A minibinder against a MoaF-related domain

The binder covered a surface of beta strands on a MoaF-related domain-containing protein from Gammaproteobacteria, where aliphatic side chains lay among small polar residues, histidines and an arginine. It was a helical minibinder of 71 residues. All structures and outcomes described here were model predictions, and experiments might show something different.

Target sequence: MNPQLTQLSGLRFQIDYPDFSFENQYLDEKTIVWKSINGPSMTGKDAGEEVTEQATVINLAVNQFLVSWVEESGLGVTQHLNFSSGQIHSLIRDDKNIIAETGKLTILN

Starting binder: MTEKEREELKELLTEIAEIIKKQQPGDPKVIKNFIEDSVFAALMANGLSLKEIMELFETDEIKEFIKSLLA

Predicted complex (target, then binder):
Amino acid sequence: MNPQLTQLSGLRFQIDYPDFSFENQYLDEKTIVWKSINGPSMTGKDAGEEVTEQATVINLAVNQFLVSWVEESGLGVTQHLNFSSGQIHSLIRDDKNIIAETGKLTILN
Amino acid sequence: MTEKEREELKELLTEIAEIIKKQQPGDPKVIKNFIEDSVFAALMANGLSLKEIMELFETDEIKEFIKSLLA
């Protein structure tokens, strides 16, 4: 079943990168809660430890979004979400570096 | 990179910049990073490799264009 999403409020989904996975949940249009599923995150958050962020969310098209937030550590996270293809492309930046990852999306609700 | 691809990149940068600037009219550095990273991610979603995208953003033309969008 293809979703027909134009906003993220109430959505819960899993992200699977090659080596690690996260669960994301939107509590409203811009409040995201994320957690690592299988081990410490890049910033040391344990599996299952929830972190709440305030994101900027842009709906580019049905099922496609650009999302960005800055974590307490100062890391900037930017995501292109495509629920039609099931792909996510993420960029993670600090003062000196940018890291790009491609993963898969699975809607959980 | 072709001239067509450069013009398409500039159009995408312009569209995303307009949206972001309406939502975040404060800190130019944060706005710049979000615009660039958003376009970067969108290009990856359209099949460009990381190397191809980095080469596009390294040109003086694109750097100056982004600067003009933030002015």

At the outset, binder helix 1 lay against target T56, I58 and L66, while helix 2 crossed L66, S68, T78, H80, H89, L91, R93 and A100. Each round made one or two replacements in the running best, the highest-ranked binder up to that point.

1. D37N and F40W, both in helix 2, made the design far less likely to bind, by the model. Binder D37 had rested on target T78 and formed a salt bridge with R93, while binder F40 had covered target L91. The variant could not be placed reliably on the target. Either the lost charge or the bulkier ring could have been responsible, and neither replacement was kept.

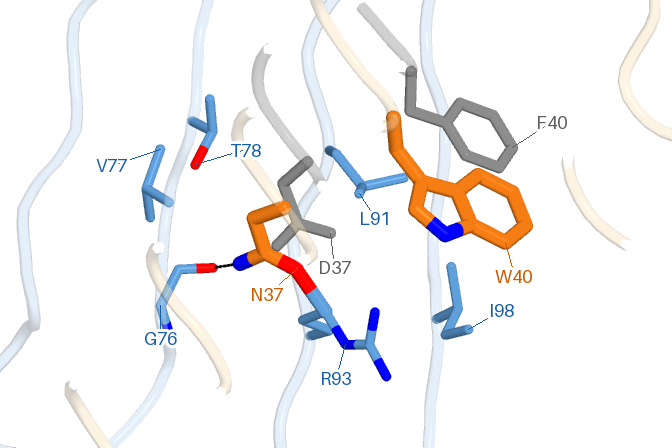
D37N and F40W near target T78, L91 and R93, with old side chains in gray, new ones in orange and target residues in blue. Throughout, dashed lines are the polar contacts of just the one model drawn; only those that persist from model to model count as bonds in the text.

2. F34Y with D37Q, also in helix 2, was far inferior to the starting design by the score. Binder F34, which had lain against target S68, acquired a hydroxyl, and the acid facing target R93 became a longer, neutral amide. No dependable complex emerged to distinguish their effects, and both were dropped.

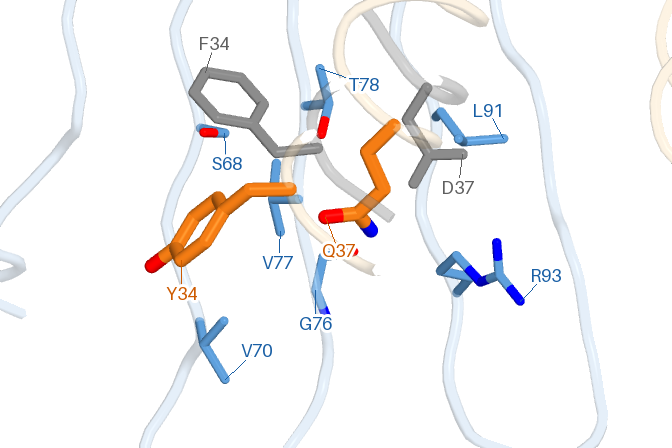
F34Y and D37Q beside target S68, V70, T78 and R93.

3. L50F, in helix 3, gave a design more likely to bind, by the model, and became part of the running best. Leucine had only grazed target A100, whereas phenylalanine settled against it, and binder D37 gained contact with target L91. The larger side chain probably spanned a gap at this edge of the interface.

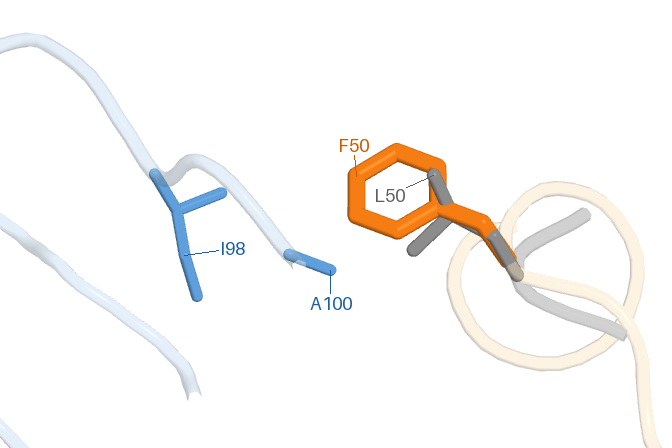
L50F with target I98 and A100.

4. Pairing D37F with A41F in helix 2 proved inferior by the score, and the pair was discarded. Binder F37 spread over target L66, T78 to H80 and H89 to L91, but lacked the salt bridge. Binder F41 leaned on target H89, which alanine had hardly reached. The binder shifted, gaining some contacts and losing others, including that between its N33 and target R93. Broader packing apparently did not repay these losses.

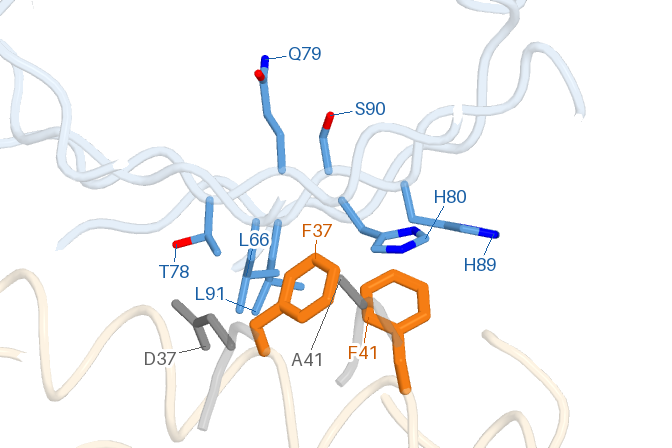
D37F and A41F among target L66, T78, H80, H89 and L91.

5. With D37I alone, the design was far less likely to bind, by the model. It had no credible placement on the target, so aspartate stayed. Isoleucine offered nonpolar surface for target T78 and L91 but no charge for R93. This single replacement isolated position 37 and suggested that its salt bridge helped anchor the binder.

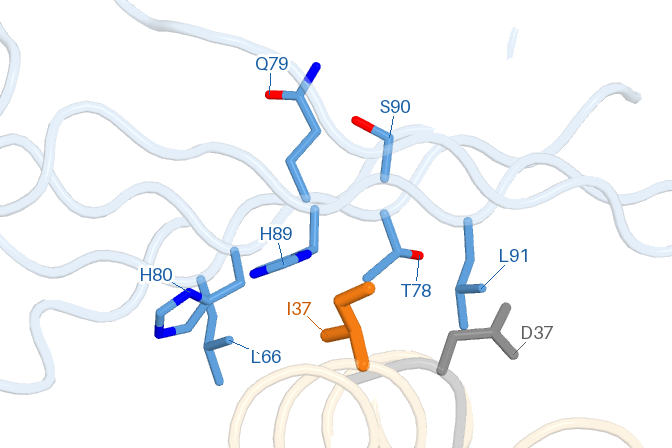
D37I facing target L66, T78, H80 and L91.

6. M44Q, in helix 2, was inferior by the score and was not retained. Methionine had spanned target H89 and A100, while glutamine kept only H89. Binder F34 also parted from target I58, and binder A45 from target H89. An amide, which is costly to remove from water, probably suited this patch less well than a nonpolar thioether.

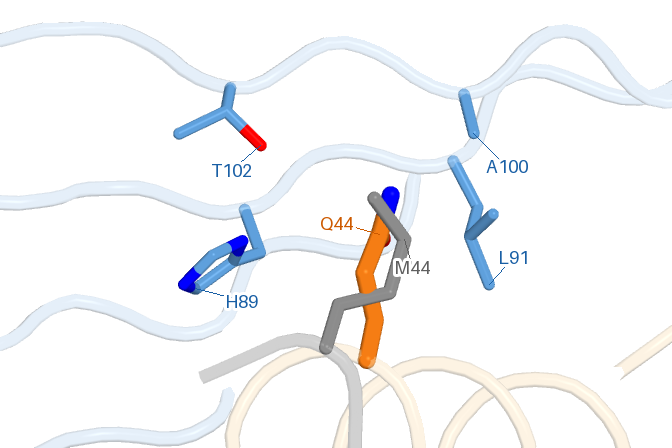
M44Q next to target H89, L91 and A100.

7. I16Y, in helix 1, was superior by the score and joined L50F in the running best. Isoleucine had scarcely reached target L66, but tyrosine rested on it, and binder F34 came into contact with it too. Fuller burial of that leucine was a plausible source of the gain.

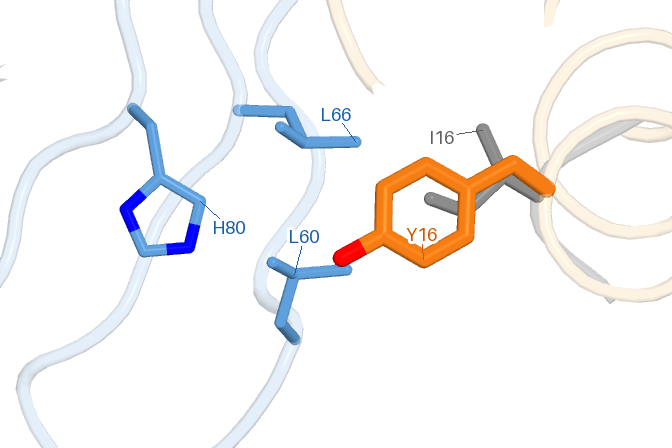
I16Y near target L60, L66 and H80.

8. F40R made the design more likely to bind, by the model, and was carried forward. Arginine preserved the contact with target L91, although it brought a positive charge close to target R93. The benefit may have arisen nearby, where binder F50 gained target L91 and I98, and binder M54 also reached I98. A flexible chain perhaps let helix 3 approach more closely than a rigid ring had.

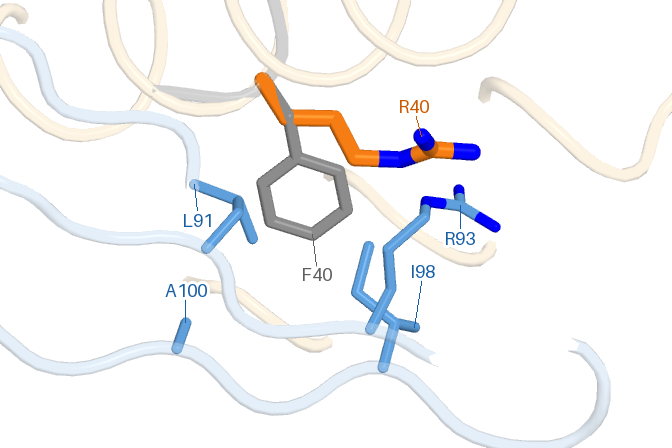
F40R alongside target L91, R93, I98 and A100.

9. By the score, K29Y in helix 2 was inferior to the running best. Lysine had formed a salt bridge with D95 in a target loop, which tyrosine merely brushed. The cost may have come from losing that pairing or from placing a bulky ring at a polar edge. Lysine remained.

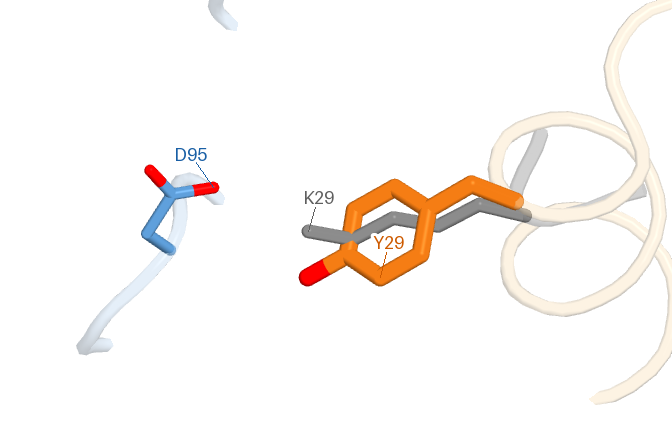
K29Y opposite target D95.

10. F50Y left the design about as likely to bind, by the model, and was not adopted. Phenylalanine had touched target L91, I98 and A100. Tyrosine held on to A100 and hydrogen-bonded to the backbone of I98, while binder E36 gained a salt bridge with target R93. The polar gains seemed only to balance the reduced packing.

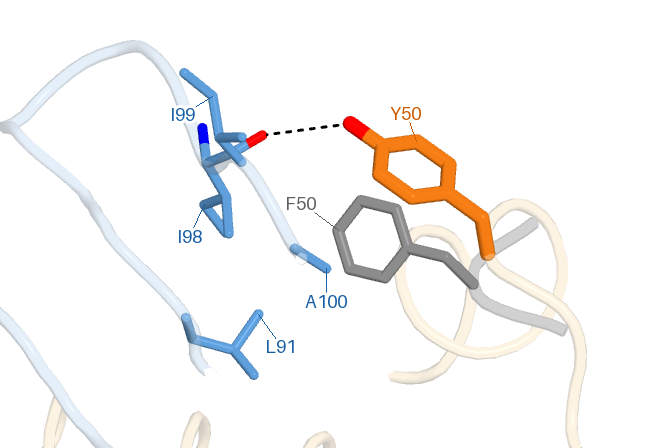
F50Y with target L91, I98, I99 and A100.

11. A45N, in helix 2, came out roughly level by the score. Both alanine and asparagine sat against target H80, so the site appeared to accept a somewhat larger, polar group without rewarding it. The running best kept alanine.

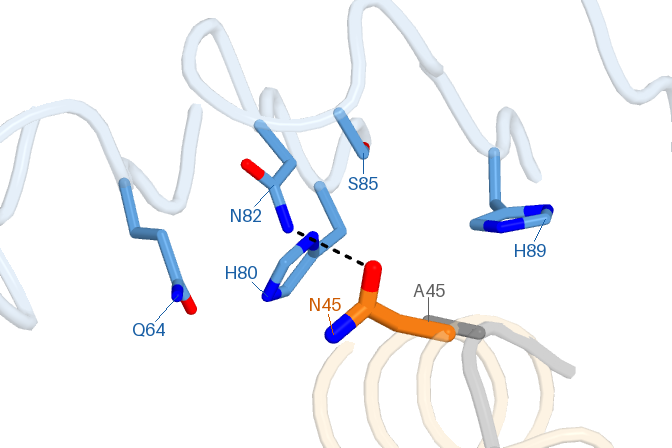
A45N near target H80, N82 and H89.

12. I20F in helix 1, together with D37Y, left the design far less likely to bind, by the model. Binder I20 had made only glancing contact with target I58, whereas binder D37 had paired with target R93. No trustworthy complex was obtained, and both replacements were set aside. The result agreed with earlier losses of the aspartate, though I20F may have contributed.

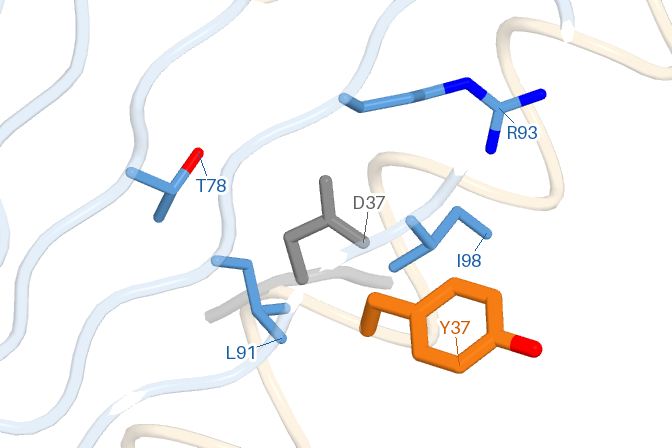
D37Y beside target T78, L91, R93 and I98.

13. F50R was about equal to the running best by the score, and phenylalanine stayed. Arginine gave up the packing on target L91 and I98 and only skimmed A100. The binder moved, however, so that its L12 met target L60, its E15 met I58, and its Y16 hydrogen-bonded to the backbone of T56. These helix 1 gains may have offset the losses at binder positions 23, 34 and 50.

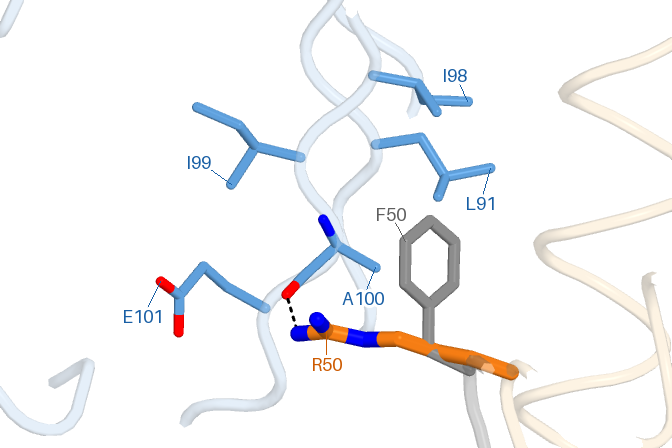
F50R with target L91, I98, A100 and E101.

14. R40W was far inferior by the score and was rejected. Tryptophan still lay on target L91 and removed the like charge near R93. Yet binder F50 lost target L91 and I98, and binder M54 lost I98, the very contacts that had arrived with arginine. This supported the inference that a large ring here hindered helix 3.

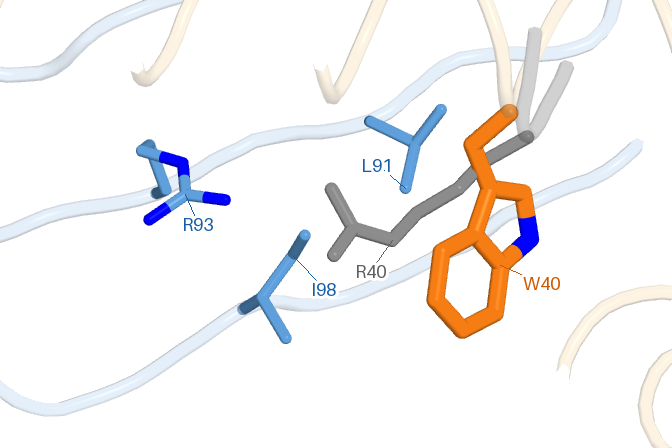
R40W near target L91, R93 and I98.

15. I19M in helix 1 and Q24Y in the following loop made the design far more likely to bind, by the model, and both entered the running best. Methionine kept the contact with target I58 and added T56. Tyrosine lay on target V70, whereas glutamine had only grazed T56. The binder shifted, bringing its L12 to target L60, its E15 to I58, and its Y16 into a hydrogen bond with the T56 backbone. Similar changes in round 13 had brought no net gain, so the new packing, with binder F50 retained, probably mattered. Neither replacement was tested alone.

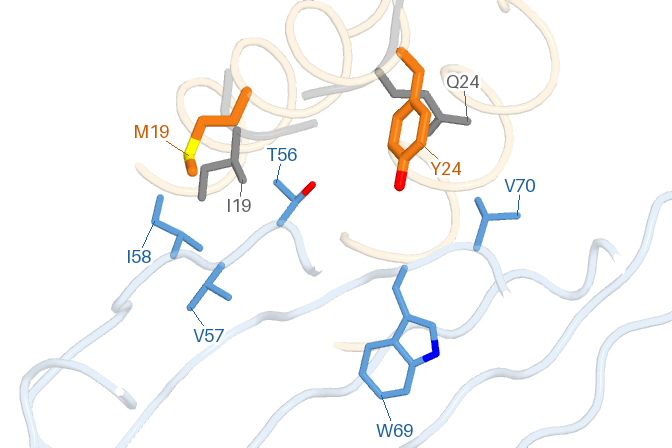
I19M and Q24Y near target T56, I58 and V70, with the old binder superimposed on the new pose.

16. After K29T, the design was about as likely to bind as before, by the model, and lysine was retained. By now lysine simply rested against target D95, without the earlier salt bridge, and threonine hardly reached it. Shortening the side chain therefore seemed to sacrifice little.

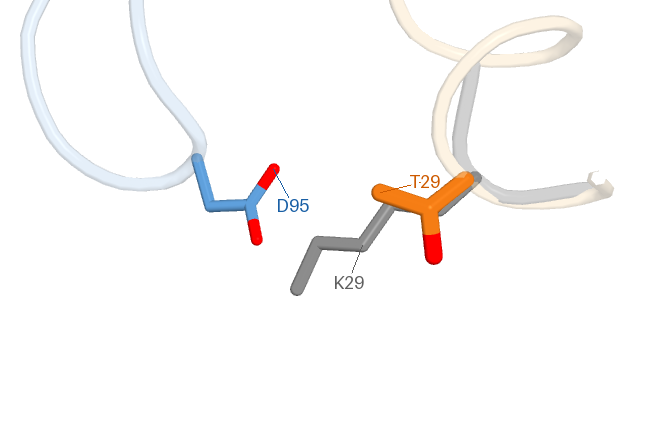
K29T opposite target D95.

17. Y16I, which restored the original residue, was far inferior by the score and was not kept. Tyrosine had lain against target T56, V57, I58, L66 and V67, with hydrogen bonds to the T56 backbone and to both backbone and side chain of S68. Isoleucine managed only slight contact with L66. The binder shifted, and its L12, E15 and M19 lost contacts, suggesting that tyrosine had held helix 1 in position.

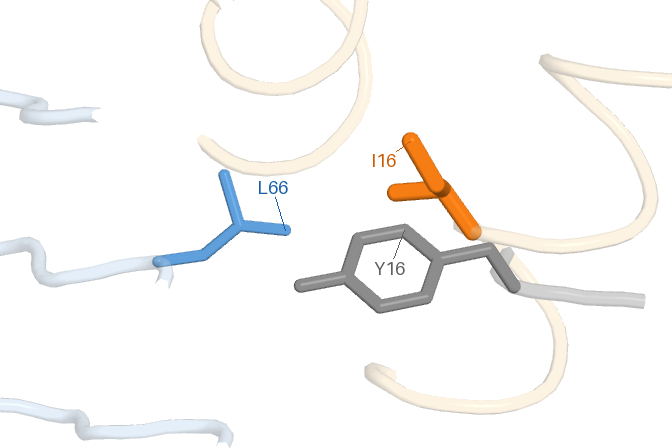
Y16I beside target L66, with the old binder superimposed on the new pose.

The best design overall came from round 15 and carried I16Y, I19M, Q24Y, F40R and L50F. By the model, it was far more likely to bind than the starting design, and its interface was predicted with confidence.

Final binder: MTEKEREELKELLTEYAEMIKKQYPGDPKVIKNFIEDSVRAALMANGLSFKEIMELFETDEIKEFIKSLLA

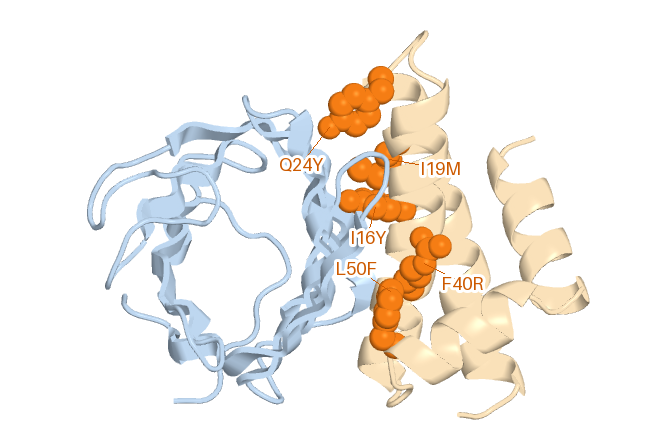
The final complex, with the target in pale blue, the binder in pale orange and side chains that differ from the start as orange spheres.

The predictions favored a binder anchored by tyrosine at position 16, packing and hydrogen-bonding between the target strands bearing T56 and S68, and by aspartate at 37, paired with target R93. Around these, they favored methionine at 19 together with tyrosine at 24 to cover target T56, I58 and V70, flexible arginine at 40 over target L91, and methionine at 44 across target H89 and A100. Phenylalanine at 50 was preferred to leucine, though tyrosine and arginine later did about as well. Binder position 45 tolerated asparagine, and 29 tolerated threonine. The changes to avoid, by the model, were loss of the aspartate at 37, isoleucine at 16 and tryptophan at 40, with smaller penalties for glutamine at 44 and tyrosine at 29.